User: Which surface of the target does this minibinder cover? The target is a bacterial transcription regulator AsnC/Lrp ligand binding domain-containing protein, possibly just one domain of it.

Target: MMSAYVLVQLGDVSGWSDVDELHHALHAVSGVKTVHLLAGPTDIMLYVEAADQMGLVNVVAAVRGLKGVRSTDTRIVMPM

Starting binder, 79 residues: SVPELDRQLKSMFRANGLDEFLDGLAVLEATPEPVVIRLRPAPDEGPLSEEDQRRYLKALNVIVAFMAEVIEEARRAAQ

Modelled complex:
Amino acid sequence: MMSAYVLVQLGDVSGWSDVDELHHALHAVSGVKTVHLLAGPTDIMLYVEAADQMGLVNVVAAVRGLKGVRSTDTRIVMPM
Amino acid sequence: SVPELDRQLKSMFRANGLDEFLDGLAVLEATPEPVVIRLRPAPDEGPLSEEDQRRYLKALNVIVAFMAEVIEEARRAAQ
């Protein structure tokens, strides 16, 4: 089990409807548990749980492939 | 300490030929949040190719090995 926060920077999005569509698409990615829009330099924060390393790769690859996503940054949680 | 862990992890990445990740790799501690490891994918922007995904998987495997070492060291120190 791997837990991570994935920080997302948006690219060329126009208007709230594009952001809302992306929000729904992010929730549909298997392993994404929460999706929060942020005010600040990072646009969206995802909380992700994956069964293993390949699962986390699959989440990041899926997110990077979505329209409107410019870049991502992964913050892997160290277990106790 | 966090600086020691950061150096150890970066050394492991260099040893595994994963230098393309070093600029985006860090061990971070933010109060009150838990200790996290930052790993930005390479490349910085755009979709990840199949090769990019294989490289990212290799990087994550090193991170898992690192976390296992840290946990074992902490366990030994508690004995």
């Amino acid at each position: 089990m791997m837990s991570a926060y994935v920080l997302v920077q948006l690219g060329d999005v126009s208007g709230w409807s594009d952001v809302d569509e992306l929000h729904h698409a992010l929730h549909a990615v298997s392993g994404v548990k929460t999706v929060h829009l942020l005010a600040g330099p990072t646009d969206i924060m995802l909380y992700v749980e994956a069964a293993d390393q390949m699962g986390l790769v699959n989440v990041v690859a899926a997110v990077r492939g979505l329209k409107g996503v410019r870049s991502t940054d992964t913050r892997i949680v160290m277990p106790m | 300490s966090v600086p020691e862990l950061d150096r150890q992890l970066k050394s492991m990445f260099r040893a595994n030929g994963l230098d393309e990740f070093l600029d985006g790799l860090a061990v971070l501690e933010a109060t009150p949040e838990p200790v996290v490891i930052r790993l930005r994918p390479a490349p910085d922007e755009g979709p990840l190719s199949e090769e990019d995904q294989r490289r990212y998987l290799k990087a994550l495997n090193v991170i898992v090995a690192f976390m296992a070492e840290v946990i074992e060291e902490a366990r030994r120190a508690a004995q």

Expert: It covers an exposed strand edge and the helical surface beside it. The binder's second strand pairs with target Thr74, Ile76 and Met78, the following loop meets target Arg64 and Arg70, and its third helix lies across target Gln53, Val57 and their neighbours. Every structure and outcome here reflects a computed view of the interface, with nothing measured in a lab.

User: Call the best design so far the baseline. What does the binder mutation E45Q do to it?

Expert: Glu45, in the binder's loop, rests against target Arg70 and forms a salt bridge with it. Predicted affinity is essentially unchanged. Glutamine loses the bridge but keeps the packing and a backbone hydrogen bond to target Arg64, so the charge seems dispensable. The baseline stays.

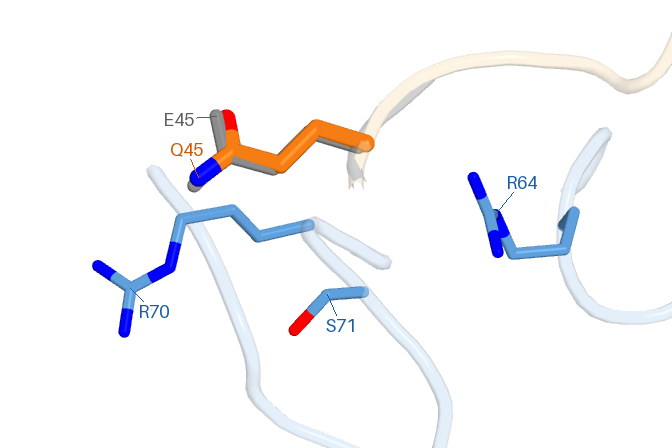
E45Q, with the old side chain in gray, the new one in orange, and target Arg64, Arg70 and Ser71 in blue. These views use one predicted model apiece and draw its polar contacts as dashes; only those that persist from model to model count as bonds in the text.

User: What about F66L?

Expert: Binder Phe66, in the third helix, leans on target Met78. The predicted effect is neutral, and phenylalanine stays. Leucine makes no lasting target contact, which suggests that the ring contributes little.

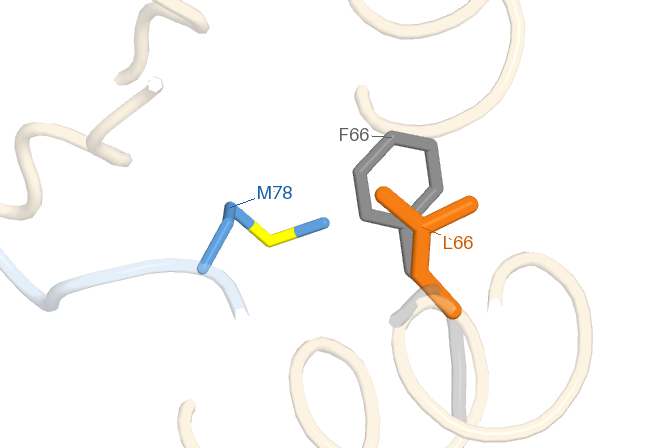
F66L beside target Met78.

User: How does a candidate with R40I and Q53P fare?

Expert: The binder's loop residue Arg40 touches target Asp73, and its helical Gln53 touches target Val57 and Ala61. The pair is predicted to impair binding and is dropped. No reliable bound arrangement emerges. Proline may disrupt the helix, but the mutations cannot be judged separately.

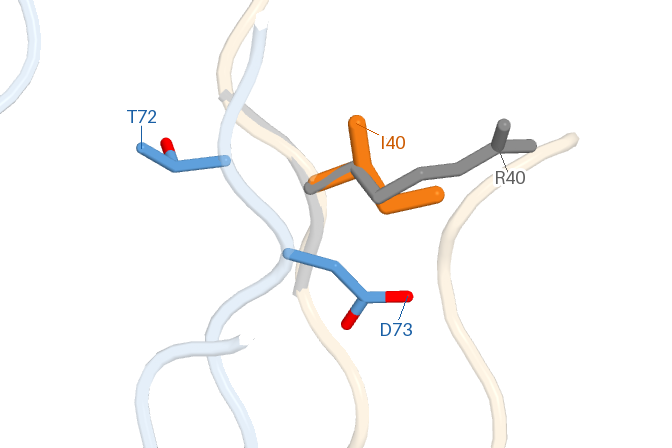
R40I near target Thr72 and Asp73.

User: And I71R?

Expert: Ile71, late in the binder's third helix, only grazes target Pro79. Predicted affinity is higher, so I71R enters the baseline. Arginine also just brushes that proline, and binder Val36 loses contact with target Val77. These contacts do not explain the gain.

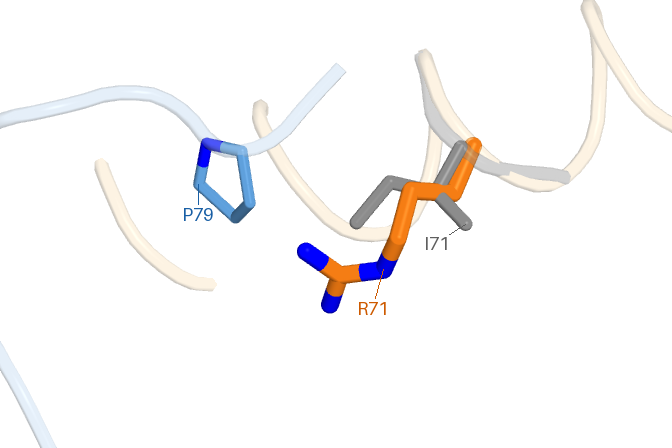
I71R next to target Pro79.

User: What happens with L39Q and L57K together?

Expert: Binder Leu39 pairs through its backbone with target Thr74, while binder Leu57 sits against target Gln53, Met54 and Val57. The predicted effect is strongly negative, and neither is kept. The binder can no longer be placed with confidence. Polar replacements plausibly spoil hydrophobic packing, though either could be responsible.

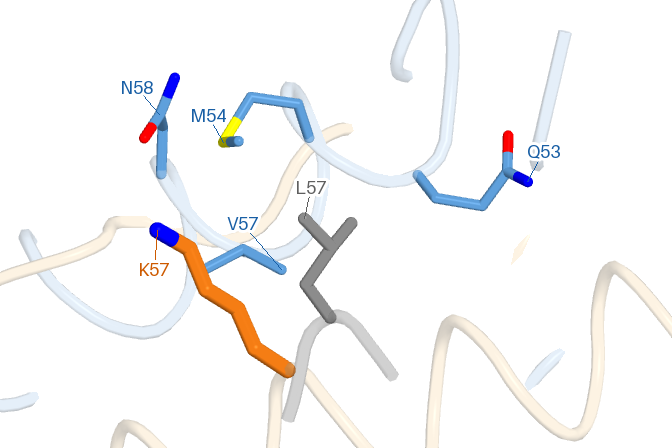
L57K laid onto the earlier design's pose, with target Gln53, Met54, Val57 and Asn58.

User: What does reversing a charge with D44K do?

Expert: Asp44, in the binder's loop, makes a backbone hydrogen bond to target Arg64. The mutation is predicted to improve binding and joins I71R in the baseline. Lysine only skims target Arg64 and Ser71. Binder Pro41 now meets that arginine, while binder Glu45 loses its bond to it. The loop may settle more favorably, but no new salt bridge accounts for the gain.

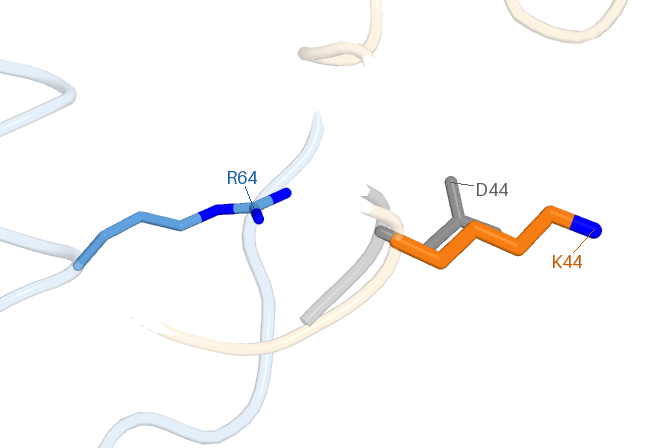
D44K alongside target Arg64.

User: How about Q53I in the binder?

Expert: That glutamine lies against target Val57 and Ala61. The modelled interface deteriorates, so the baseline stands. Isoleucine touches the same residues, while the salt bridge to target Asp73 passes from binder Arg38 to binder Arg40, which also nears target Arg75. Repulsion between those neighbouring positive charges might contribute.

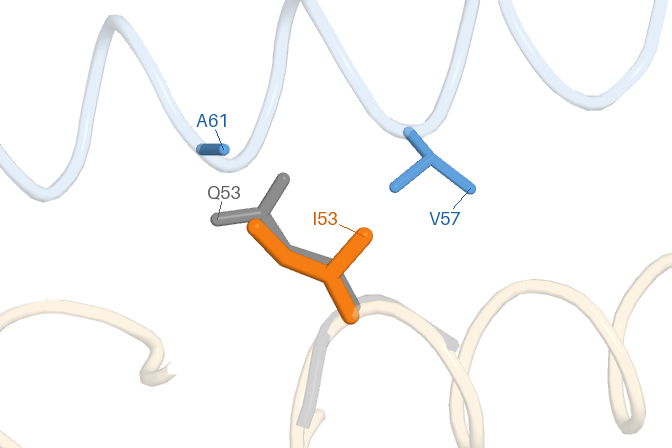
Binder Q53I facing target Val57 and Ala61.

User: And N61T?

Expert: Binder Asn61 hydrogen-bonds from the third helix to target Gln53. Predicted affinity is lower, and asparagine is retained. Threonine still makes the bond, but binder Arg38 loses its salt bridge to target Asp73. A side chain that branches near the backbone may suit this helix less well.

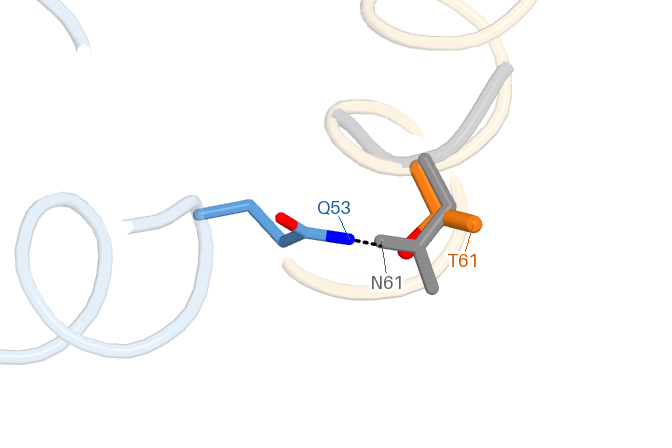
N61T with target Gln53.

User: What does L60F do?

Expert: Leu60, in the same binder helix, nestles among target Gln53, Leu56 and Ile76. This candidate is predicted to impair binding severely and is discarded. Its placement on the target is uncertain, perhaps because a rigid aromatic ring is awkward to accommodate here.

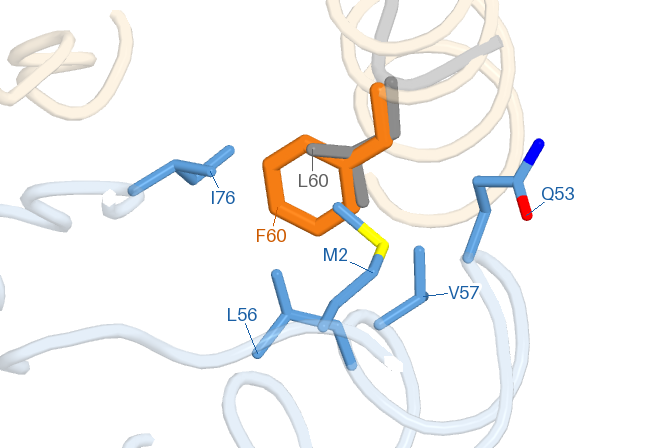
L60F among target Met2, Gln53, Leu56, Val57 and Ile76.

User: What about S11A with P34R?

Expert: In the baseline, neither Ser11 in the binder's first helix nor Pro34 in its second strand touches the target consistently. The modelled interface improves greatly, and both mutations are carried forward. Arg34 lightly brushes target Val77 through Met80. Binder Glu33 gains a backbone hydrogen bond with target Met80, binder Val35 shifts its packing from target Met78 to Met80, and binder Leu39 meets target Ile76. Binder Val36 leaves target Arg75 and Ile76. Longer strand pairing may explain the gain, though neither mutation can be credited alone.

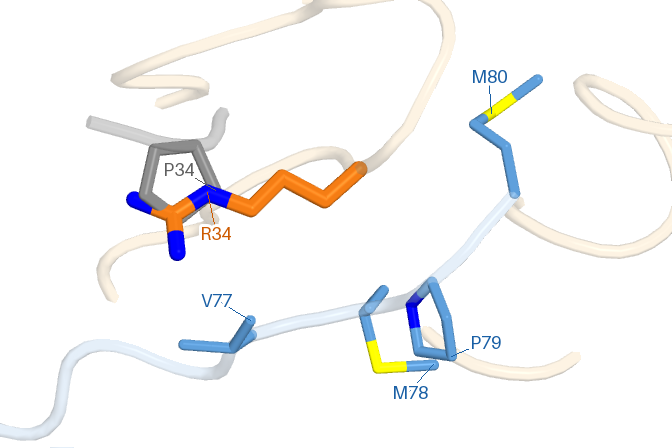
P34R, with the old binder laid onto the new pose, beside target Val77, Met78, Pro79 and Met80.

User: How does L60S compare with this baseline?

Expert: Binder Leu60 still contacts target Gln53, Leu56 and Ile76. Predicted affinity holds level, and leucine stays. Serine reaches only the glutamine, so filling this space appears optional.

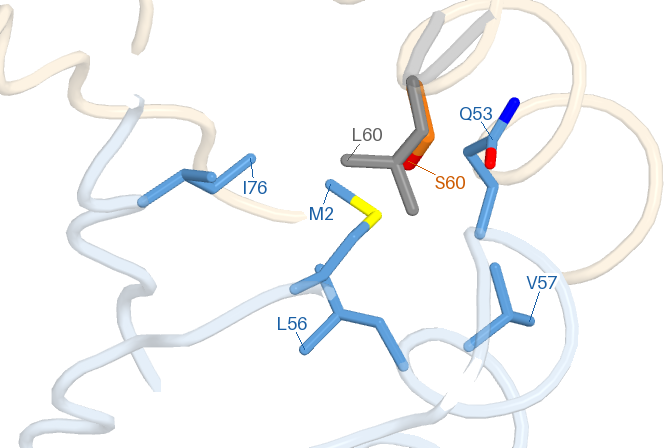
L60S near target Gln53, Leu56 and Ile76.

User: And R34Y?

Expert: Binder Arg34 has only glancing contact with target Val77 through Met80. The predicted effect is negligible, leaving the baseline alone. Tyrosine rests on target Val77, while binder Leu39 and Leu60 lose touch with target Ile76. Arginine's charge therefore seems unnecessary here.

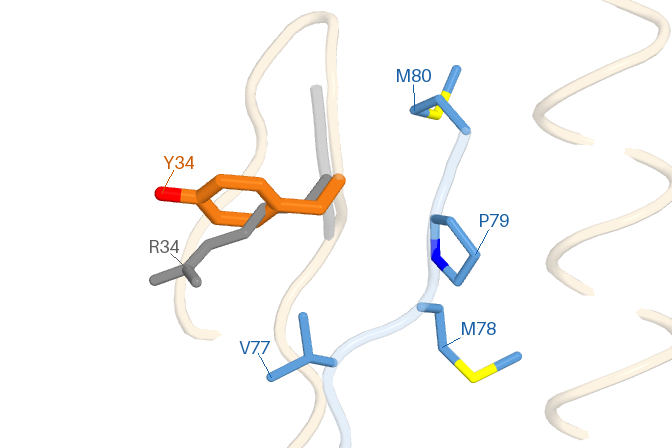
R34Y along target Val77, Met78, Pro79 and Met80.

User: What if a candidate combines E45A and L60Y?

Expert: Binder Glu45 forms a salt bridge with target Arg70, and binder Leu60 touches target Gln53, Leu56 and Ile76. The predicted effect is negative, so both are set aside. Ala45 loses the bridge but bonds through its backbone to target Arg64, which binder Pro41 leaves. Tyr60 adds contact with target Val57. Since E45Q is tolerated and L60F is not, the ring is the likelier cause.

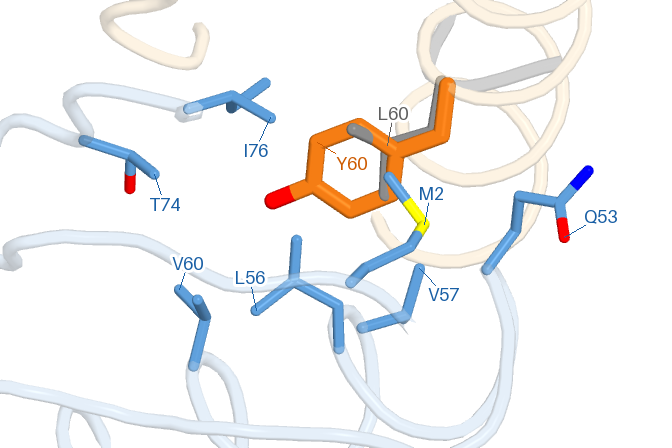
L60Y amid target Gln53, Leu56, Val57 and Ile76.

User: What about P41Y plus L48K?

Expert: Both binder loop residues lie against target Arg64, and Leu48 also meets target Ala61. Predicted affinity is much lower, and the pair is rejected. Both replacements scarcely reach Arg64, and binder Glu45 loses its hold on target Arg70. Lysine near arginine, or the loss of proline's rigidity, could unsettle the loop.

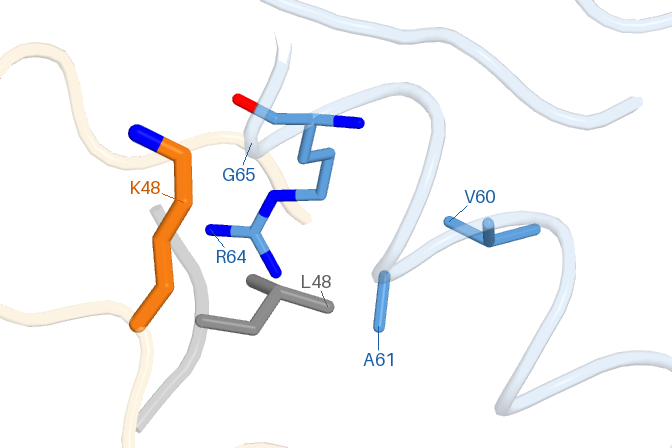
L48K by target Val60, Ala61, Arg64 and Gly65.

User: How does L57F fare?

Expert: Binder Leu57 covers target Gln53, Met54 and Val57. The modelled interface is about as good as before, so leucine remains. Phenylalanine keeps those partners, although binder Leu60 loses target Ile76. There seems to be room for a ring, without any benefit.

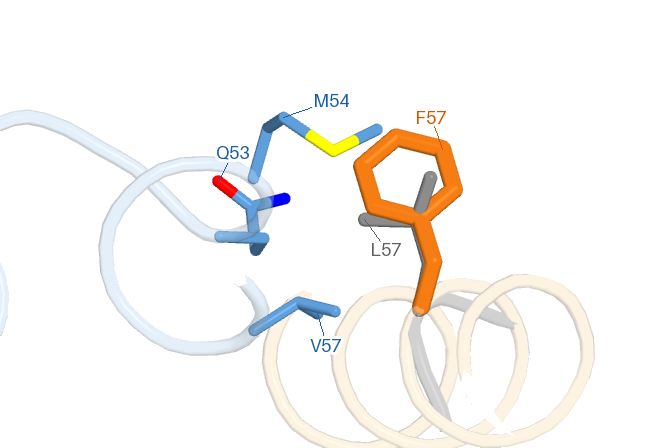
L57F against target Gln53, Met54 and Val57.

User: And K44D with Y56L?

Expert: Binder Lys44 now makes a backbone hydrogen bond to target Arg64. Binder Tyr56 lies on target Val57 and Val60 and hydrogen-bonds to target Thr74. Predicted affinity is similar, and the baseline holds. Asp44 keeps the backbone bond, while the new leucine retains the packing but loses the hydrogen bond. Added backbone bonds to target Arg64, Asp73 and Thr74 may compensate, though some packing elsewhere disappears.

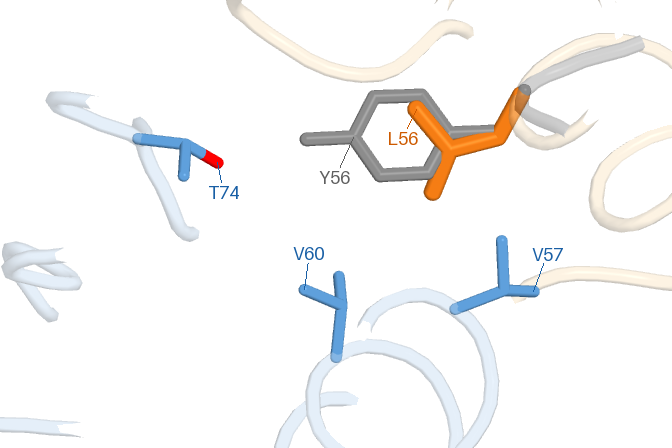
Y56L with target Val57, Val60 and Thr74.

User: What does L57V do?

Expert: Binder Leu57 again starts against target Gln53, Met54 and Val57. The predicted effect is neutral, and valine is not adopted. It gives up the glutamine but keeps the hydrophobic partners, which may be enough.

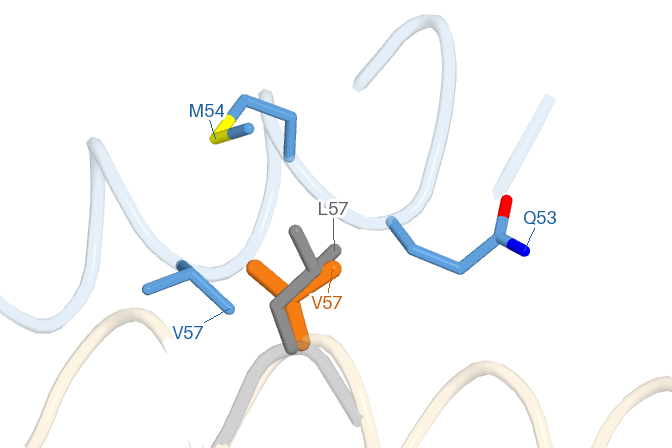
L57V beside target Gln53, Met54 and Val57.

User: What happens with P43D and G46W?

Expert: Both binder loop residues make backbone hydrogen bonds to target Arg64, and Gly46 also pairs with the backbone of target Arg70. The modelled interface deteriorates sharply, so neither is kept. Asp43 has no stable contact, Trp46 lies on target Val60, Ala61 and Arg64, and binder Glu45 parts from target Arg70. The lost backbone bonds may depend on a loop shape that proline or glycine supports.

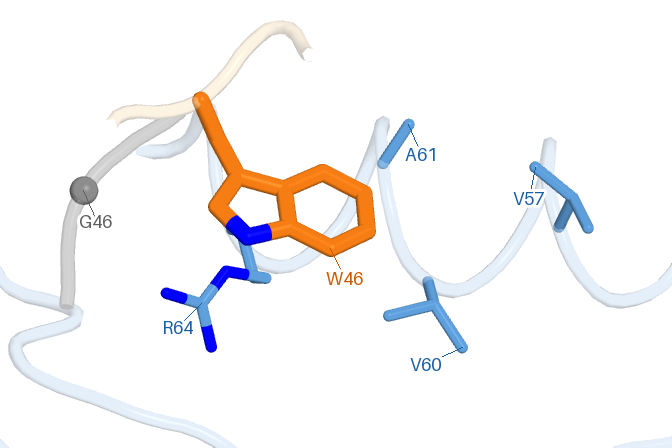
G46W, with the old binder laid onto the new pose, near target Val57, Val60, Ala61 and Arg64.

User: And I37Y?

Expert: Ile37, in the binder's second strand, pairs with the backbone of target Ile76. Predicted affinity hardly moves, and isoleucine stays. Tyrosine preserves the pairing and adds contact with target Met78, which binder Ile63 gives up. The backbone bond probably matters more than this side chain.

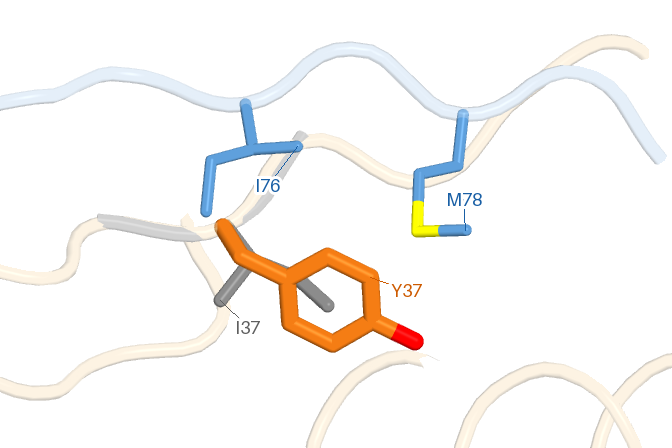
I37Y next to target Ile76 and Met78.

User: Which design comes out best overall?

Expert: The one carrying S11A, P34R, D44K and I71R. It is predicted to bind far better than the start, and its interface is modelled with confidence.

Final binder: SVPELDRQLKAMFRANGLDEFLDGLAVLEATPERVVIRLRPAPKEGPLSEEDQRRYLKALNVIVAFMAEVREEARRAAQ

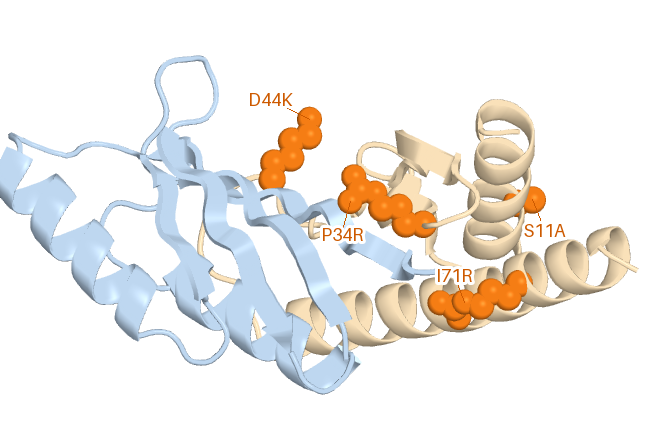
The whole final complex, with the target in pale blue, the binder in pale orange and side chains that differ from the start as orange spheres.

User: What does this target want from a binder?

Expert: The predictions favor extended backbone pairing, with binder Glu33, Val35, Ile37 and Leu39 meeting target Met80, Met78, Ile76 and Thr74, respectively. Arginine and tyrosine serve about equally at binder position 34.

They also favor a loop that presents its backbone to target Arg64 and Arg70. Binder Pro41, Pro43, Gly46 and Leu48 are worth preserving, although that evidence comes from paired mutations. Lysine beats aspartate at position 44 when changed alone, while the charge at 45 seems optional.

On the binder's third helix, the predictions prefer Gln53 to isoleucine, Asn61 to threonine and Arg71 to isoleucine. In the final model, that arginine bonds to the backbone of target Pro79 and rests on target Met80. Binder Tyr56, Leu57 and Leu60 cover the target's helical surface, with position 57 accepting hydrophobic side chains of several sizes and position 60 accepting leucine or serine. The predictions argue against aromatic rings at binder position 60 and, less certainly, against proline at 53 or polar replacements at 39 and 57 together.